# Substitutions in a nanobody designed against a Bacillaceae ADP-ribose pyrophosphatase

The nanobody (VHH) covered a mostly helical face of ADP-ribose pyrophosphatase from Bacillaceae, together with adjoining strands, where hydrophobic side chains lay among charged ones. All structures and outcomes below were computed, and none was tested experimentally.

Target sequence: MKRYKVAVAVMVINAEDEFLLVKSRRGWEFPGGFIEDEEAIKDAAIREVKEESGINIELMKFLGLEQDIERTTCVFLFKGRPVSGKLTSSYETEDVGYYPLDEVMNMISIEHFKERIFRCLNDEEIPSIITR

Starting nanobody: QVQLVESGGGSVQAGGSLRLSCAASGYTLINYEVAWFRQAPGKGDERVAVIIVKYGLTNYADSVKGRFTISQDNAKNTVYLQMNSLKPEDTALYYCASKKVKLLLPVPVNWGQGTQVTVSS

The predicted pose of the binder on its target:
């Protein structure tokens, strides 16, 4: 019996309505990653954004869960805003930056990320559970 | 003055189709989210469909998935709700609402007045 892995992802939006994106080998992504041993989920969200982008954030809203049945992974999705720090790429990220929604729609290649964007734009039915 | 006006309601037998229109005047819908709501007798409001007009991103209530389709015609500044395979439980006052797409700040909602849809057995 496989155990579910727990991950976090954060839709970080600055005062100019731009999304924080990080570039990995898979392309442009929202910052996120797996939780560590004995780590609270919200702490993991803040840590992952800091590690991948150099940005300290405040979590603003829980958007819901994304369940990937095949990969046995549950992603806790949050909305957040930057409060301090300086954009800095990490060892594992090739690039990092803020991009307006028009650019984000052309930059992301992972299809279910469009659902995350929809959730940020329409928060009347959150939190939600999405299974894929 | 900004307005949002619904049309296309009426009576239809179960299994039939109707197309509702939501037309905006005084502003353009391209940078807006438009949603269709319905209020059935004795029930609360239900959001049945929503579209982020510029990107064509849509979402539907489970009760209408596969039967209803939301779309836009930007030249007419209008959003449509195509309702197929109608059931008596779809009987309701249908109305649309728009709000400007903003990620962080709440924005005012423009409401339509509604158009009645009645589905008979």
């Amino acid at each position: 019996m496989k155990r579910y892995k727990v991950a976090v992802a954060v839709m970080v939006i600055n005062a100019e309505d731009e999304f924080l994106l990080v570039k990995s080998r898979r392309g442009w992504e929202f910052p996120g990653g797996f939780i560590e041993d004995e780590e609270a989920i919200k702490d993991a969200a803040i840590r992952e954004v800091k590690e991948e982008s150099g940005i300290n954030i405040e979590l603003m809203k829980f958007l819901g869960l994304e369940q990937d049945i095949e990969r046995t992974t549950c992603v806790f999705l949050f909305k957040g805003r930057p409060v301090s720090g300086k954009l800095t790429s990490s060892y594992e990220t090739e690039d990092v930056g803020y991009y307006p929604l028009d650019e984000v729609m052309n930059m992301i290649s992972i299809e279910h990320f469009k659902e995350r964007i929809f959730r940020c734009l329409n928060d009347e039915e959150i939190p939600s559970i999405i299974t894929r | 003055q900004v307005q949002l006006v619904e049309s296309g309601g009426g009576s239809v037998q179960a299994g039939g189709s109707l197309r509702l229109s939501c037309a905006a005047s005084g502003y353009t819908l391209i940078n807006y989210e438009v949603a269709w709501f319905r209020q059935a007798p004795g029930k609360g409001d239900e959001r049945v469909a929503v579209i982020i007009v510029k990107y064509g991103l849509t979402n539907y209530a489970d009760s209408v998935k596969g039967r209803f389709t939301i779309s836009q015609d930007n030249a007419k500044n209008t959003v449509y709700l195509q309702m197929n395979s109608l059931k008596p439980e779809d009987t309701a006052l249908y109305y649309c609402a728009s709000k400007k797409v903003k990620l962080l700040l709440p924005v005012p909602v423009n409401w339509g007045q509604g158009t009645q849809v009645t589905v008979s057995s």

Residues are numbered sequentially along each chain, not by an antibody scheme. Initially, binder CDR2 rested on the target's helical residues L101, M105, K114, F118 and L121, while CDR3 reached I13, D17 and F19 on the strands. Each mutant was compared with the reference, meaning the best design up to that point.

## 1. Y55→H + L57→V

The CDR2 pair Y55→H + L57→V was predicted to be deleterious. Binder Y55 had touched target L101 and M105 and hydrogen-bonded to D102, while binder L57 lay against M105 and K114. The mutant could not be placed reliably. Smaller side chains may have covered these helices less well, but the two effects were not separated.

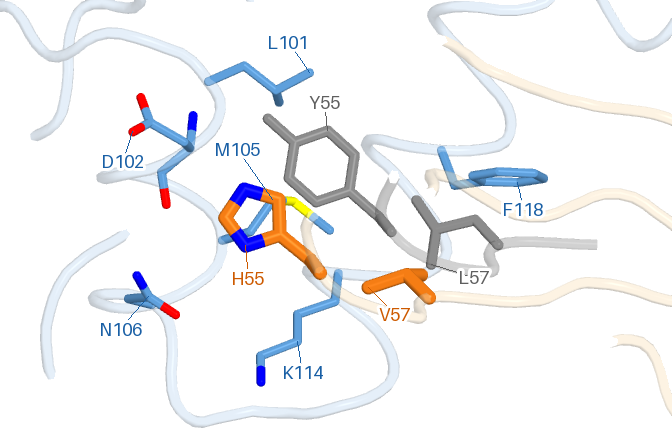
Y55→H + L57→V, with old side chains in gray, new ones in orange and target residues, including D102, M105 and K114, in blue. Dashes in these pictures mark polar contacts in a single prediction; the text goes by what most predictions agree on, which may be fewer bonds.

## 2. N59→I

N59→I in CDR2 was predicted to be neutral and was not kept. Isoleucine preserved the contact with target F118 and added E115. Elsewhere, binder K99 gained a hydrogen bond to the target L121 backbone and binder L103 lost target C120, changes that may have offset each other.

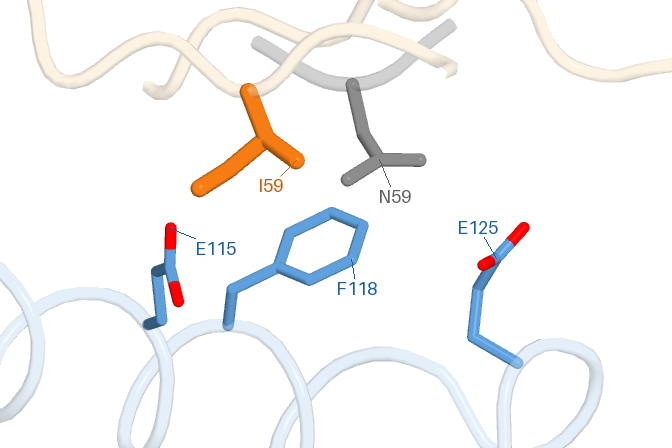
N59→I beside target E115, F118 and E125.

## 3. L57→D + L104→I

Combining L57→D + L104→I gave a deleterious prediction. Binder L104, in CDR3, had contacted target I13, but no dependable pose emerged for the mutant. Placing a carboxylate where L57 had met target M105 and K114 was plausibly costly, although the isoleucine could also have contributed.

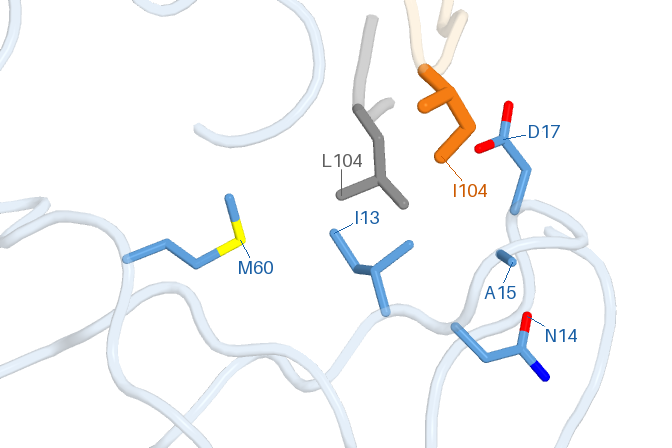
L104→I, overlaid on the reference pose, near target I13, D17 and M60.

## 4. Y55→R

On its own, Y55→R was predicted to be deleterious. With the new pose uncertain, one inference was that flexible, charged arginine could not replace an aromatic ring against target L101 and M105, even with acidic D102 nearby.

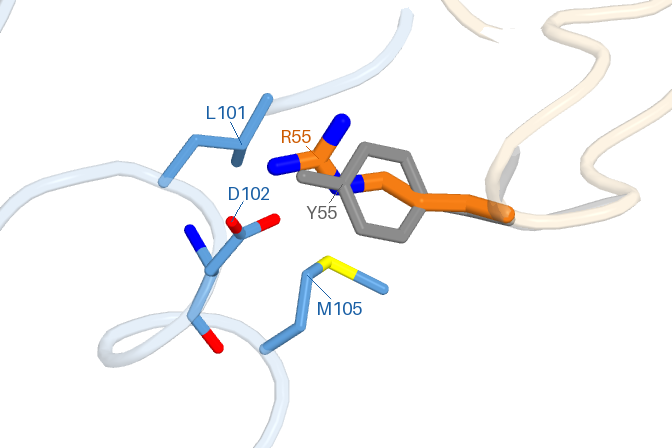
Y55→R, superimposed on the reference pose, with target L101, D102 and M105.

## 5. L104→R

The prediction for L104→R was deleterious. Leucine had rested on target I13, and the mutant's contacts were unresolved. A long cationic side chain may have been hard to accommodate beside this strand.

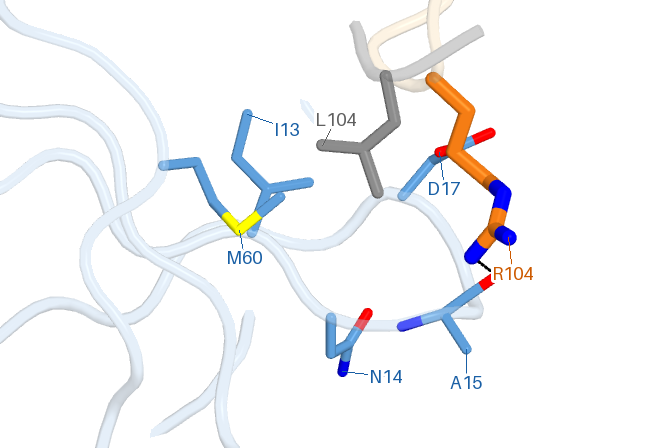
L104→R near target I13, D17 and M60.

## 6. I52→F

I52→F, in CDR2, was predicted to be deleterious. Isoleucine had sat against target F118 and L121, whereas the mutant had no well-defined placement. Since phenylalanine is also hydrophobic, its size or shape was the likelier difficulty.

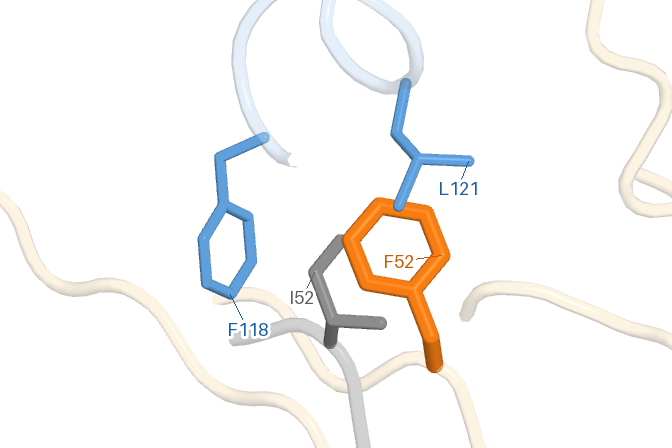
I52→F with target F118 and L121.

## 7. I52→K

At the same position, I52→K had a deleterious predicted effect. No trustworthy complex was obtained, but lysine would have brought a charge to the nonpolar surface of target F118 and L121, where shedding its water is probably costly.

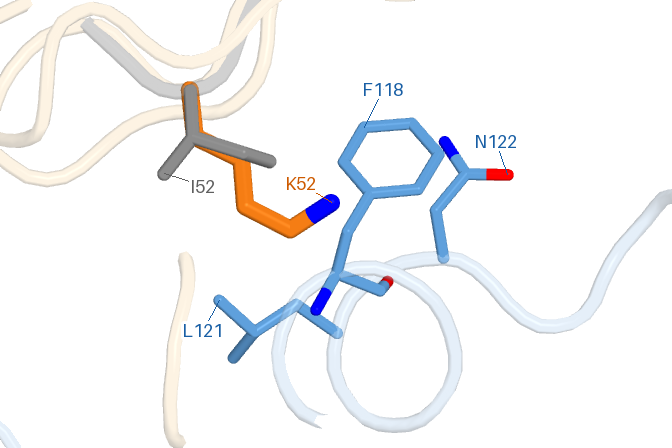
I52→K, laid onto the reference pose, near target F118, L121 and N122.

## 8. K102→L

The CDR3 substitution K102→L was predicted to be deleterious, leaving the starting design as the reference. Lysine had formed a salt bridge with target D17, which leucine cannot make. That loss was a possible cause, though the mutant's pose remained uncertain.

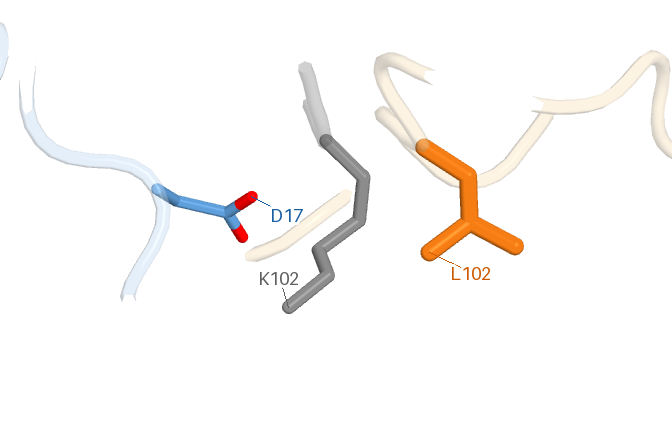
K102→L beside target D17.

## 9. L103→F + L105→T

L103→F + L105→T in CDR3 was predicted to be strongly beneficial and became the reference. Binder F103 kept leucine's contacts with target I13, D17, F19, C120 and L121, and its backbone hydrogen bonds to D17 and K79, while also reaching L101 and I117. Neither residue at binder position 105 touched the target consistently. The ring therefore seemed to fill a hydrophobic pocket between strands and helices more completely, although it was not tested alone.

Elsewhere, binder L57 gained target F118, and new hydrogen bonds joined the binder T58 backbone to target K114 and binder K99 to the target L121 backbone. Binder K54 and Y55 lost their polar links to target D102.

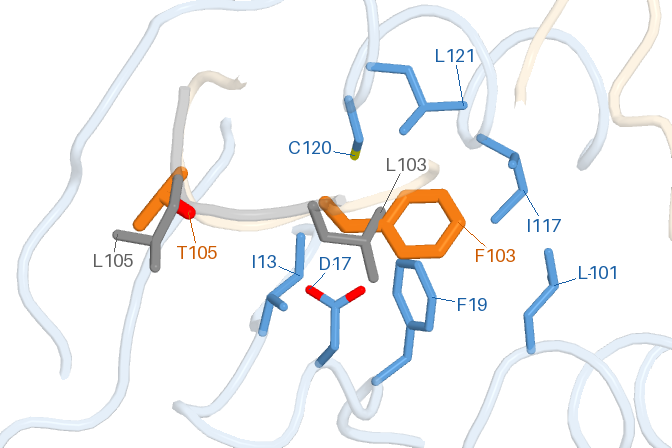
L103→F + L105→T with target I13, F19, L101, I117 and L121.

## 10. N59→L + F103→L

A strongly deleterious effect was predicted for N59→L + F103→L. Back at position 103, leucine no longer reached target L101, I117 or C120. Binder L59 touched target E115 and F118, as the neutral I59 had. The binder backbone also lost hydrogen bonds from T58 to target K114 and from L104 to target D17, despite gains at binder Y55 and L57. Because T105 was retained, the result supported a role for the F103 ring, without excluding a cost from L59.

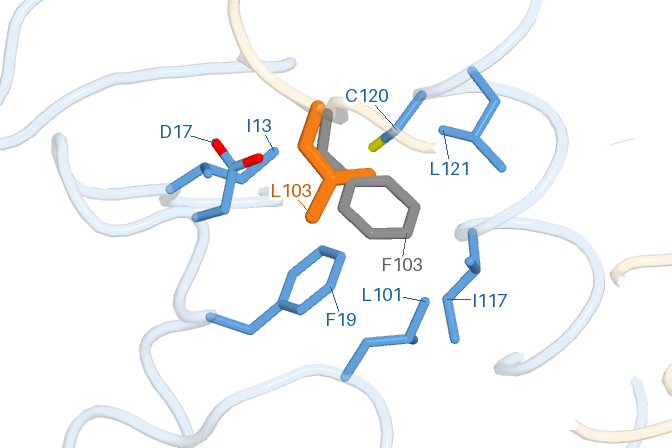
F103→L among target F19, L101, I117 and C120.

## 11. V101→A

V101→A in CDR3 was predicted to be strongly deleterious. Valine had only grazed target D17 and L121 in the reference, and the mutant could not be positioned with confidence, so contacts did not explain the size of the effect. Valine may have supported the loop conformation that presented F103.

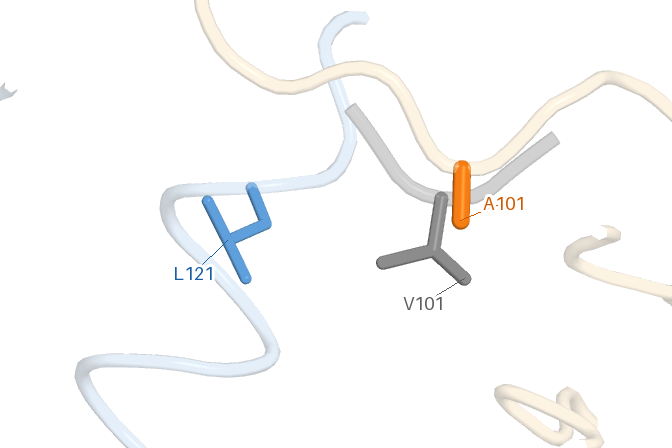
V101→A next to target L121.

## 12. I52→F + Y55→F

For I52→F + Y55→F, the prediction was strongly deleterious. Binder I52 had contacted target F118 and L121, and binder Y55 had covered L101, D102 and M105; the new contacts were undetermined. I52→F had already been unfavorable alone, so the effect of removing the tyrosine hydroxyl remained unknown.

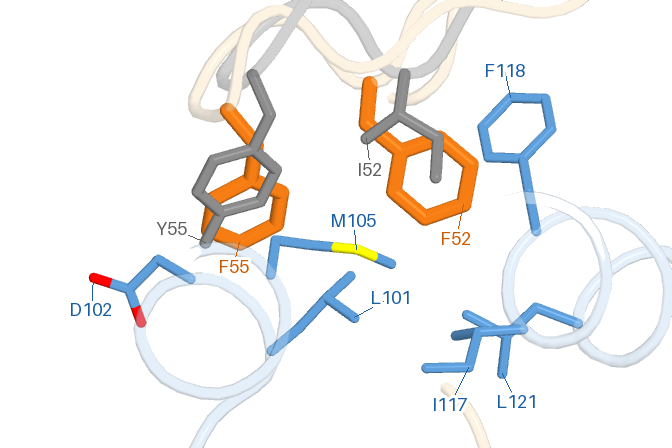
I52→F + Y55→F with target L101, M105, F118 and L121.

## 13. F103→S + L104→A

Together, F103→S + L104→A were predicted to be strongly deleterious. They removed the pocket-filling ring and a leucine that had touched target I13 and M60, and no reliable pose resulted. An emptied pocket would agree with mutants 9 and 10, but the share due to alanine could not be assigned.

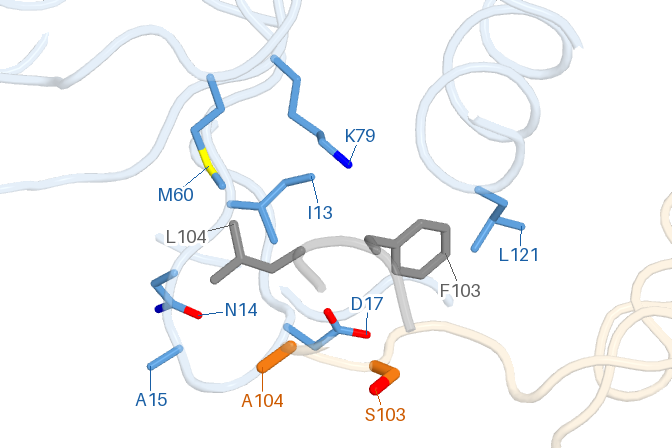
F103→S + L104→A, overlaid on the reference pose, near target I13, D17, M60 and L121.

## 14. I52→L

I52→L was predicted to be beneficial and was carried forward. Leucine touched the same target residues, F118 and L121, so the contacts alone did not account for the gain. Moving the side-chain branch may have improved the fit without the bulk of phenylalanine or the charge of lysine.

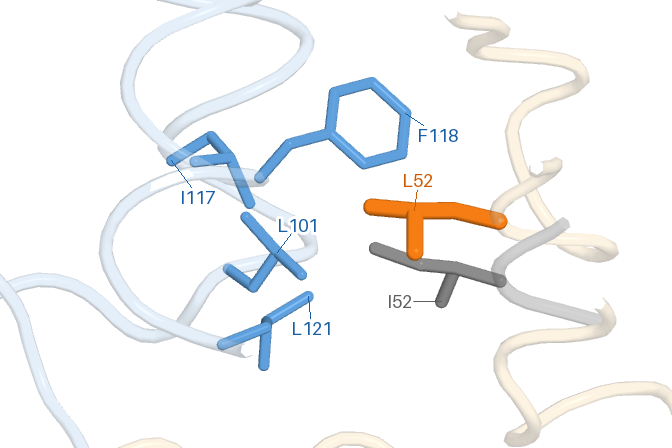
I52→L beside target I117, F118 and L121.

## 15. L104→S

L104→S, predicted to be beneficial, gave a new reference. Leucine's contacts with target I13 and M60 were exchanged for side-chain and backbone hydrogen bonds to target D17. Binder E33 and K99 also gained hydrogen bonds to target N122. A small hydroxyl group apparently suited this site, unlike the much longer arginine tested in the starting design.

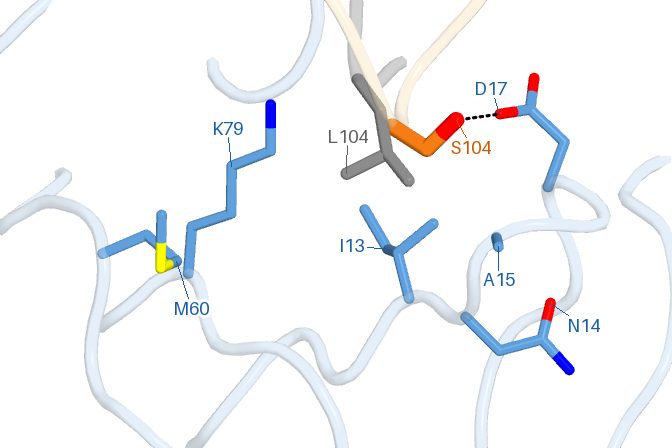
L104→S with target I13, D17 and M60.

## The resulting design

The best design carried I52→L + L103→F + L104→S + L105→T. It was predicted to be far better than the starting nanobody, and its interface was modelled with confidence.

Final nanobody: QVQLVESGGGSVQAGGSLRLSCAASGYTLINYEVAWFRQAPGKGDERVAVILVKYGLTNYADSVKGRFTISQDNAKNTVYLQMNSLKPEDTALYYCASKKVKFSTPVPVNWGQGTQVTVSS

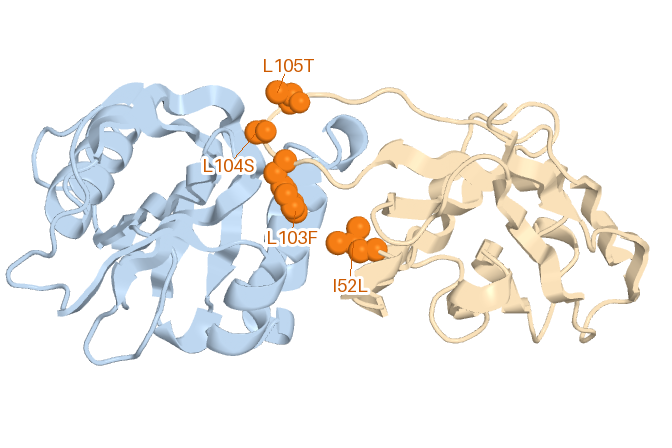
The whole complex, with the target in pale blue, the binder in pale orange and side chains that differ from the start as orange spheres.

## What the predictions favored

In CDR3, the predictions favored phenylalanine at binder position 103, in the pocket lined by target I13, F19, L101, I117, C120 and L121, although its substitutions always came paired with others. Beside it, they preferred valine to alanine at 101, lysine to leucine at 102 (tested only in the starting design), and a small hydrogen-bonding serine at 104, facing target D17.

In CDR2, they favored a medium aliphatic side chain at 52, preferably leucine, against target F118 and L121. Aromatic Y55 and nonpolar L57 covered the neighboring helical surface, while position 59 tolerated isoleucine. Polar contacts from binder E33, R47, K54 and K99 completed the modelled interface but were never varied.

The changes to avoid, on these predictions, were aromatic bulk or positive charge at 52, arginine at 55 or 104, alanine at 101, leucine at 102 and, less certainly, aspartate at 57 or a smaller side chain at 103.